The target is a leucine-rich repeat protein from Uabimicrobium amorphum, annotated as the G protein-coupled receptor LGR4; the sequence may cover only one domain.

Target sequence: MYAKSLHNLQRLELADTNIGDKDLRHLANLPKLRTLILENTDITNGGLQHLVKLNNMESLSLKKTKVDNDALVYLRQFPRLEELHLKGTKITLETMYKIQEFAPRCKIKY

Starting binder, a nanobody (VHH) numbered sequentially along its chain: EVQLVESGGGTVQPGGSLRLSCEVSGTFFEPTFMGWDRQAPGKQRELVATIARDDFTIYADSVKGRFAISRDKDKNTVYLEMNNLKPEDTAVYYCDVYWRDTSTGKYVFSWGQGTQVTVSS

Co-folded model of the target and the binder:
Amino acid sequence: MYAKSLHNLQRLELADTNIGDKDLRHLANLPKLRTLILENTDITNGGLQHLVKLNNMESLSLKKTKVDNDALVYLRQFPRLEELHLKGTKITLETMYKIQEFAPRCKIKY
Amino acid sequence: EVQLVESGGGTVQPGGSLRLSCEVSGTFFEPTFMGWDRQAPGKQRELVATIARDDFTIYADSVKGRFAISRDKDKNTVYLEMNNLKPEDTAVYYCDVYWRDTSTGKYVFSWGQGTQVTVSS
Repeated sequence: MYAKSLHNLQRLELADTNIGDKDLRHLANLPKLRTLILENTDITNGGLQHLVKLNNMESLSLKKTKVDNDALVYLRQFPRLEELHLKGTKITLETMYKIQEFAPRCKIKY
Repeated sequence: EVQLVESGGGTVQPGGSLRLSCEVSGTFFEPTFMGWDRQAPGKQRELVATIARDDFTIYADSVKGRFAISRDKDKNTVYLEMNNLKPEDTAVYYCDVYWRDTSTGKYVFSWGQGTQVTVSS
């Protein structure tokens, strides 16, 4: 639970862990988070709802997670997003293009 | 194909209330999320409120506590209750939906023609 006490934390790498959606509830306490790496975890669309208040998010990796096209509702909520990694997800090309329309300057790795 | 028809717009004084409705009709329609955007003259379109497949709601900071989104799944209708309206809420309000066309498997983002909301004394 160190993440709760680190409200100034800007980068969190959780790749290749068994983190699931419920574990992301604690990240709402990290308002300054800019980079979040969730690659190869059990995260689904439901986990992303815990992240929508992280207004400083610039880089988000969802590679090899279980997110799919329903994730668009959450991914459009990151006003400062500059980089998004979606390879190995269930997000299809048409949804990737829609994300790009909402975030035209975001570099999407698909 | 789907059609989105917004209603409930109008002119009110500051502090007033309006209820917007958006009825979605069509075939092969499976929604993922539905919501409301708005566009004031000379400004970019902005998200107002969204309701996800599991009924999780998301609001723009500017309307939080004053607006409430809801839906009737049986009627494929989404609502926006707007309370304590301010002049800066003046805009064309657009209903939108992200949906799966079950006949093709493709995902489509659709929106209506908009309904005008004007807040002035």

The target's site is mostly helical. Leu72, Val73 and Tyr74 form a hydrophobic patch bordered by Gln49, Asn69, Asp70, Arg76 and Gln77, with Glu94, Thr95, Lys98 and Phe102 alongside. All structures here are computed, and every change in binding is a model's assessment of the interface, with nothing measured. Each mutant is compared with the parent, the best design up to that point.

## Mutant 1: F33I

The takeaway for F33I is that predicted binding deteriorates sharply. In the parent, Phe33 of CDR1 rests against the target's Leu72 and Val73. The mutant cannot be placed on the target with confidence. Isoleucine is also hydrophobic, so the loss suggests that shape matters here, with a short, branched side chain a poor stand-in for a flat ring.

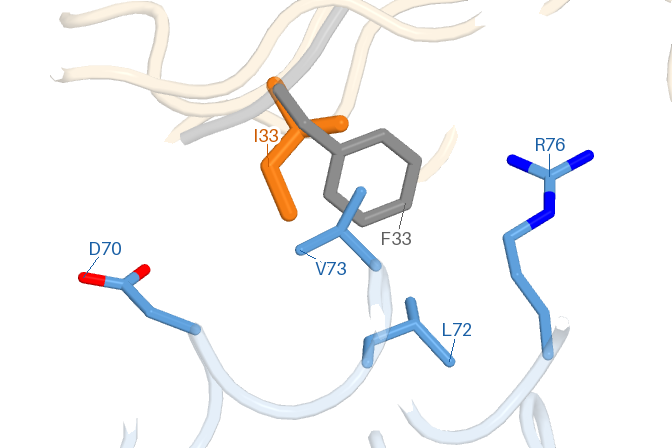
F33I near the target's Asp70, Leu72, Val73 and Arg76, with the old side chain gray, the new one orange and target residues blue. In every panel, a dashed line is a polar contact in that particular model; some don't hold up in repeat predictions, and the text doesn't count them.

## Mutant 2: T32Y

With T32Y introduced, the computed affinity falls steeply. Thr32, also in CDR1, lies against the target's Asp70, which forms a salt bridge with the binder's Arg53. The tyrosine mutant has no reliable pose; its much larger side chain may crowd this polar edge. The starting design remains the parent.

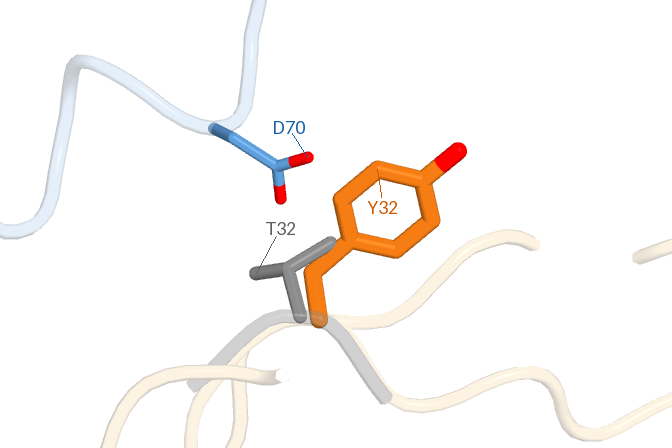
T32Y beside the target's Asp70.

## Mutant 3: T50N

In the T50N mutant, predicted recognition of the target is better than in the parent. Thr50 of CDR2 contacts only the target's Val73. Asparagine keeps that contact and adds a hydrogen bond to the target's Arg76. A small, neutral amide seems well suited to the boundary between the hydrophobic patch and its polar rim. T50N is carried forward.

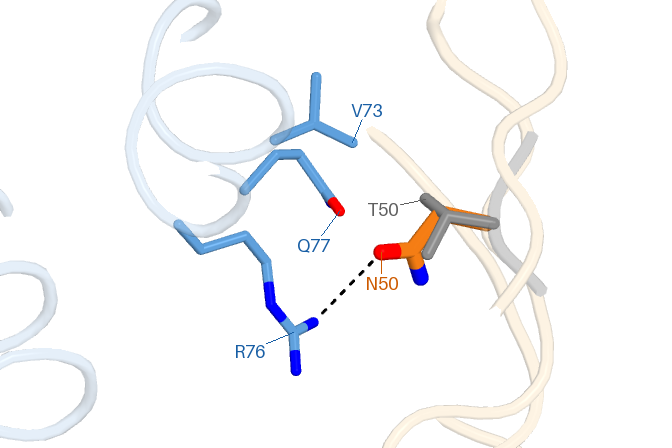
T50N with the target's Val73, Arg76 and Gln77.

## Mutant 4: Y107D

Predicted affinity for Y107D is severely compromised. Tyr107 of CDR3 leans on the target's Asn69 and makes a backbone hydrogen bond with its Glu94. With aspartate, no dependable complex emerges. Losing the ring's packing surface is a plausible cause, and a negative charge near the target's Glu94 could add to the cost.

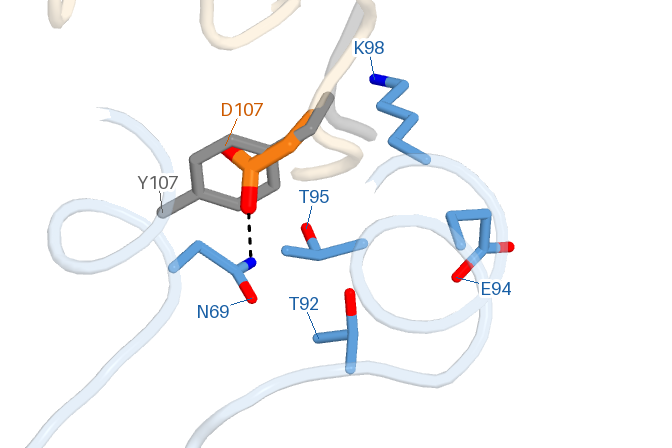
Y107D among the target's Asn69, Thr92, Glu94, Thr95 and Lys98.

## Mutant 5: Y98F

For Y98F, the upshot is much weaker predicted binding. Tyr98 of CDR3 packs against the target's Leu72 and hydrogen-bonds to its Thr95. Phenylalanine touches both residues and the target's Asn69, but has no hydroxyl to make the bond. In CDR2, Asp54 also loses a hydrogen bond to the target's Gln49, and Phe56 loses contact with the target's Val52. The hydroxyl may therefore help seat the whole binder.

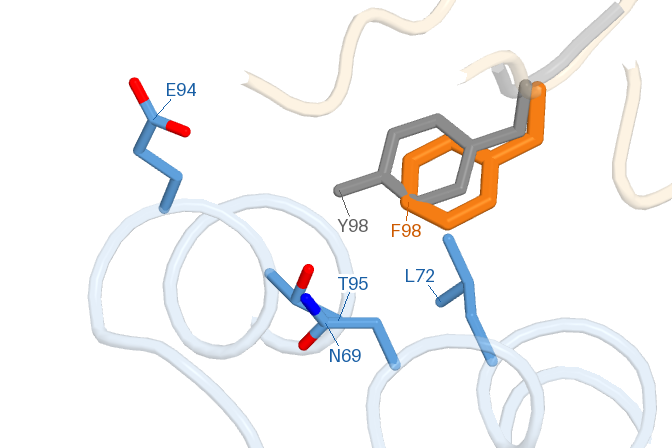
Y98F with the target's Asn69, Leu72, Glu94 and Thr95.

## Mutant 6: Y107V

Once Y107V is introduced, the modelled affinity drops a long way. The parent's contacts from Tyr107 to the target's Asn69 and Glu94 give way to an uncertain pose. Valine is uncharged, so repulsion cannot explain both substitutions at this position. Both remove the large ring, which probably provides packing and helps position the loop's backbone.

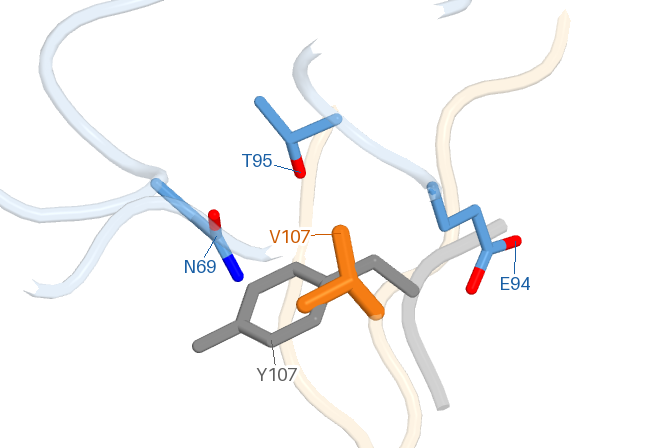
Y107V near the target's Asn69, Glu94 and Thr95.

## Mutant 7: F33S

The F33S mutant is predicted to recognize the target less well than the parent does. Serine keeps the contact with the target's Val73 but no longer reaches its Leu72, and the binder's Asn50 loses its hydrogen bond to the target's Arg76. The ring thus appears to cover the patch and support a neighboring interaction. Unlike isoleucine in the earlier parent, serine still yields a defined pose, so hydrophobicity alone does not account for this position.

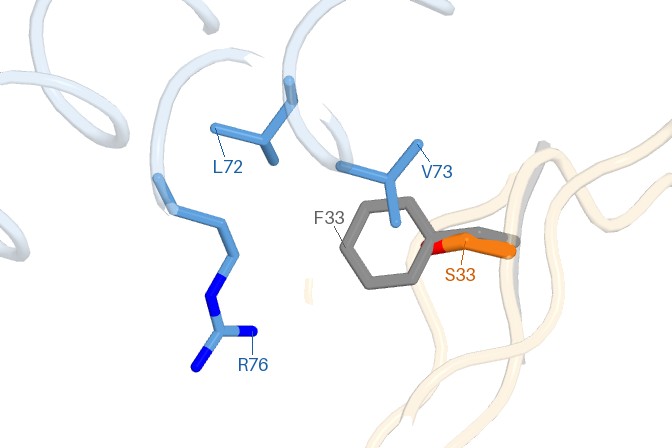
F33S with the target's Leu72, Val73 and Arg76.

## Mutant 8: N50R

Computed affinity for N50R is greatly reduced. The binder's Asn50 sits against the target's Val73 and hydrogen-bonds to its Arg76, whereas the arginine mutant finds no convincing placement. The long side chain may not fit, and it would bring a positive charge close to the target's own. Asn50 stays.

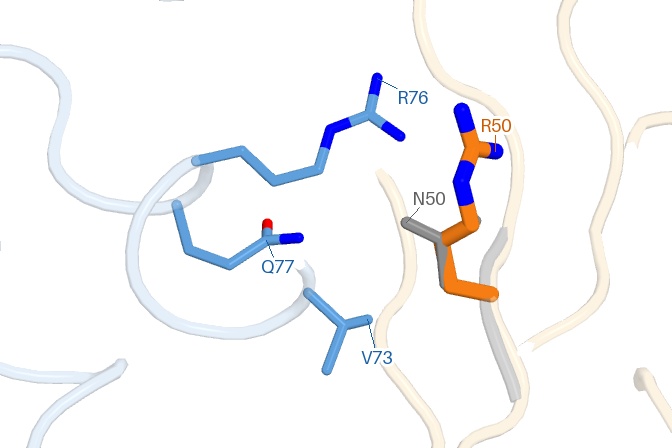
N50R laid onto the earlier design's pose, with the target's Val73, Arg76 and Gln77.

## Mutant 9: Y98N

The takeaway for Y98N is a large decline in predicted binding. The binder's Tyr98 both covers the target's Leu72 and bonds to its Thr95; with asparagine, the model cannot settle on a complex. An amide can form hydrogen bonds, but this one probably lacks the reach and packing surface of tyrosine.

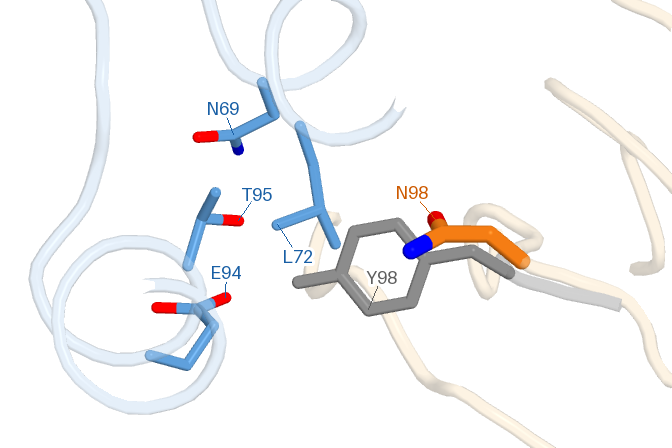
Y98N superimposed on the earlier design's pose, with the target's Asn69, Leu72, Glu94 and Thr95.

## Mutant 10: F33Y

With F33Y introduced, the predicted affinity rises. Tyrosine preserves the ring's contacts with the target's Leu72 and Val73 and adds a hydrogen bond to its Arg76. The binder's Asn50 switches its own hydrogen bond from the target's Arg76 to Gln77, so both rim residues now have partners. This apparently outweighs two lost contacts, from the binder's Phe56 to the target's Val52 and from the binder's Ile58 to the target's Val73. The new parent carries T50N and F33Y.

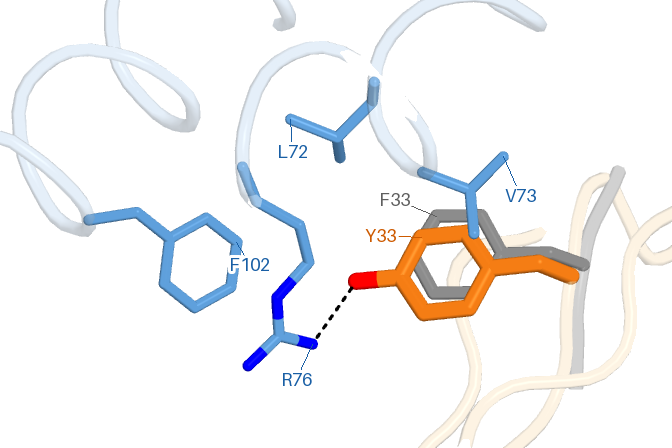
F33Y with the target's Leu72, Val73, Arg76 and Phe102.

## Mutant 11: Y98W

In the Y98W mutant, modelled recognition is poorer than in the parent. Tryptophan retains packing on the target's Leu72 and Thr95 and reaches its Lys98, but trades the hydrogen bond to Thr95 for one to the backbone of the target's Asn69. The binder's Tyr107 loses both its packing and its backbone bond with the target's Glu94, suggesting that the bulkier ring disturbs CDR3. A ring with a hydrogen-bonding group may explain why the loss is milder than with phenylalanine or asparagine.

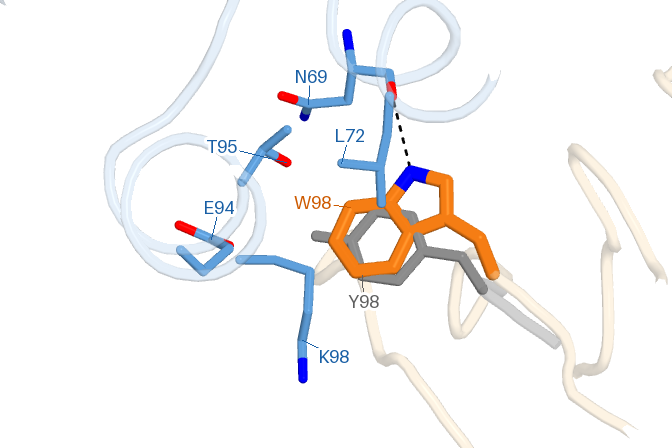
Y98W among the target's Asn69, Leu72, Glu94, Thr95 and Lys98.

## Mutant 12: D96Y

Predicted affinity for D96Y is heavily compromised. Asp96, at the base of CDR3, only grazes the target's Arg76, yet the tyrosine mutant has no trustworthy pose. So light a contact explains little. The aspartate may offer a favorable charge near that arginine, or there may be no room for a ring.

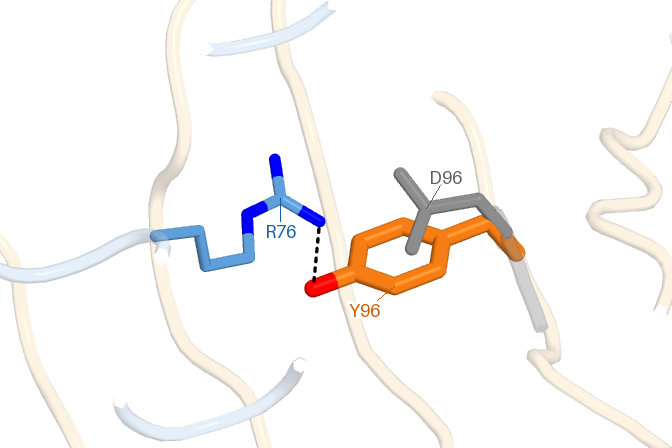
D96Y beside the target's Arg76.

## Mutant 13: A52V

For A52V, the result is far weaker predicted binding. Ala52 of CDR2 just brushes the target's Val73 and Tyr74, and valine packs against both. The binder's Asp61 gains a hydrogen bond to the target's Asn55, while its Tyr107 stops packing on the target's Glu94. These distant changes suggest that the added bulk shifts the binder on the site, though the contacts do not explain the size of the loss.

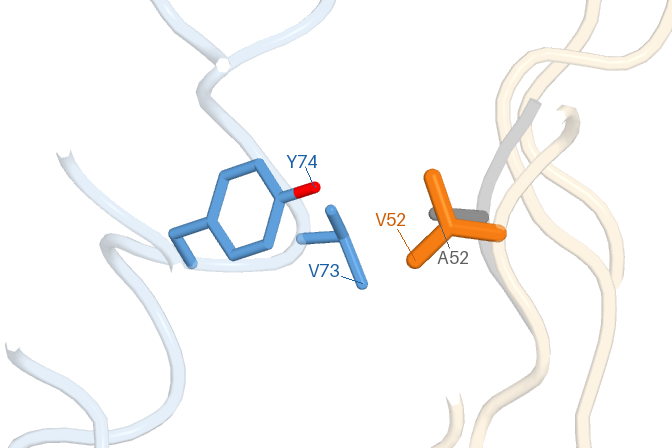
A52V with the target's Val73 and Tyr74.

## Mutant 14: N50E

With N50E in place, the computed affinity falls sharply. Glutamate keeps the contact with the target's Val73 and the hydrogen bond to its Gln77, and adds packing and a salt bridge with its Arg76. The contacts alone would suggest a gain. Burying a charge may be costly, especially as the binder's Asp37 already pairs with that arginine. With N50R, this points to a preference for a short, neutral side chain.

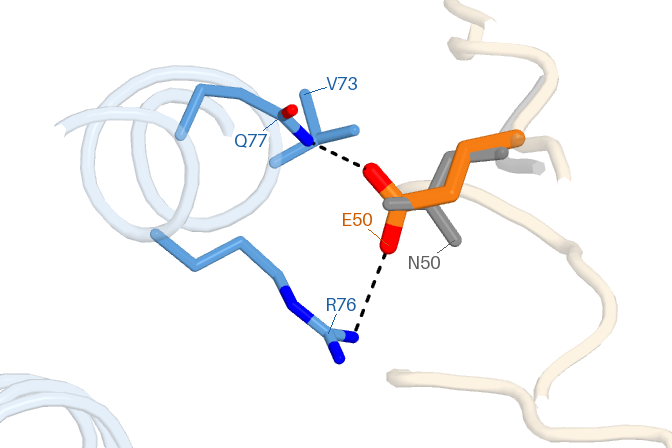
N50E with the target's Val73, Arg76 and Gln77.

## Mutant 15: K106N

The K106N mutant is expected to recognize the target far less well than the parent. Lysine and asparagine at this CDR3 position both make only marginal contact with the target's Glu94. Elsewhere, the binder's Ile58 regains contact with the target's Val73, but the binder's Asn50 loses its bond to Gln77 and its Tyr107 no longer packs on Glu94. The lysine may contribute longer-range attraction or shape the loop; its direct contact leaves the cause unclear.

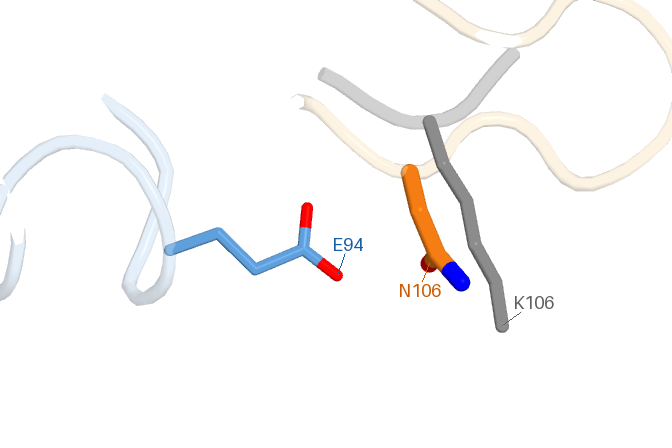
K106N beside the target's Glu94.

## Mutant 16: Y33V

Modelled affinity for Y33V is much diminished. The binder's Tyr33 covers the target's Leu72 and Val73 and bonds to its Arg76, while the valine mutant cannot be positioned reliably. Valine, like isoleucine, branches right next to the backbone, and that shape may be harder to accommodate here than a small serine. Tyr33 is retained.

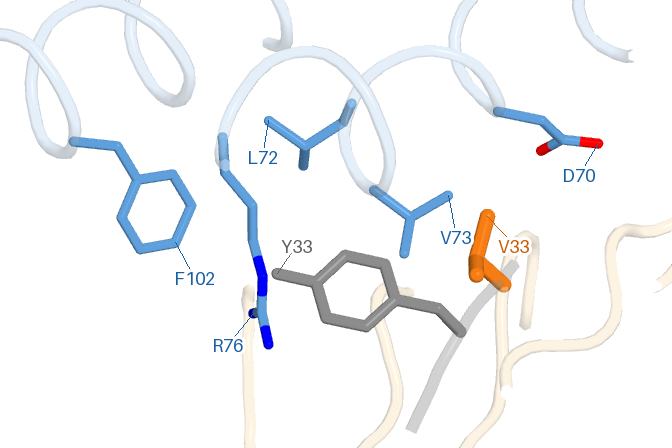
Y33V near the target's Asp70, Leu72, Val73, Arg76 and Phe102.

## The final design

The best design overall carries F33Y and T50N. It is predicted to bind better than the starting nanobody, with moderate confidence in the modelled interface.

Final sequence: EVQLVESGGGTVQPGGSLRLSCEVSGTFFEPTYMGWDRQAPGKQRELVANIARDDFTIYADSVKGRFAISRDKDKNTVYLEMNNLKPEDTAVYYCDVYWRDTSTGKYVFSWGQGTQVTVSS

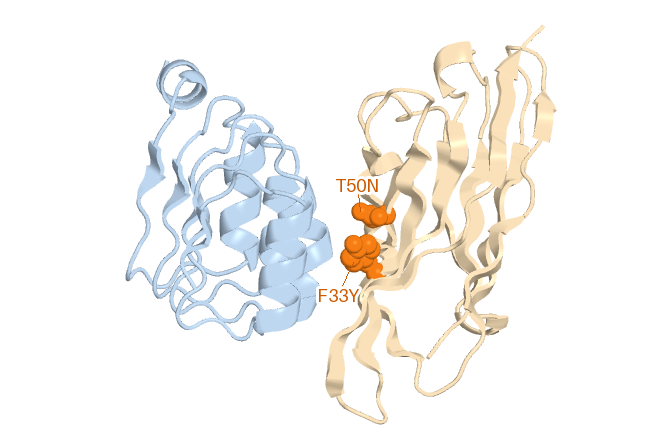
The whole final complex, with the target pale blue, the binder pale orange and the side chains that differ from the start as orange spheres.

## What this target wants

The predictions favor a binder that covers the target's Leu72 and Val73 with aromatic rings and hydrogen-bonds to the residues around them. Tyrosine does both at binder position 33, bonding to the target's Arg76, and at position 98, bonding to its Thr95. Position 50 favors a short, neutral amide that can reach the target's Arg76 or Gln77, and position 107 favors keeping tyrosine against its Asn69 and Glu94.

The modelled interface also includes salt bridges from the binder's Asp37 and Arg53 to the target's Arg76 and Asp70, respectively. The binder's Asp54, Phe56 and Ile58 engage the target's Gln49, Tyr74 and Gln77 region, and its Phe109 lies on the target's Lys98 and Phe102. None of these binder residues is substituted here, so their preferences remain untested.

The predictions disfavor branched aliphatic side chains at binder position 33, long charged ones at 50, loss of the ring at 107, and all the replacements tried for Tyr98. They also favor keeping the binder's Thr32 and Ala52 small and leaving its Asp96 and Lys106 in place. A residue with little direct contact can still matter, and an added contact, even a salt bridge, can come with weaker predicted binding.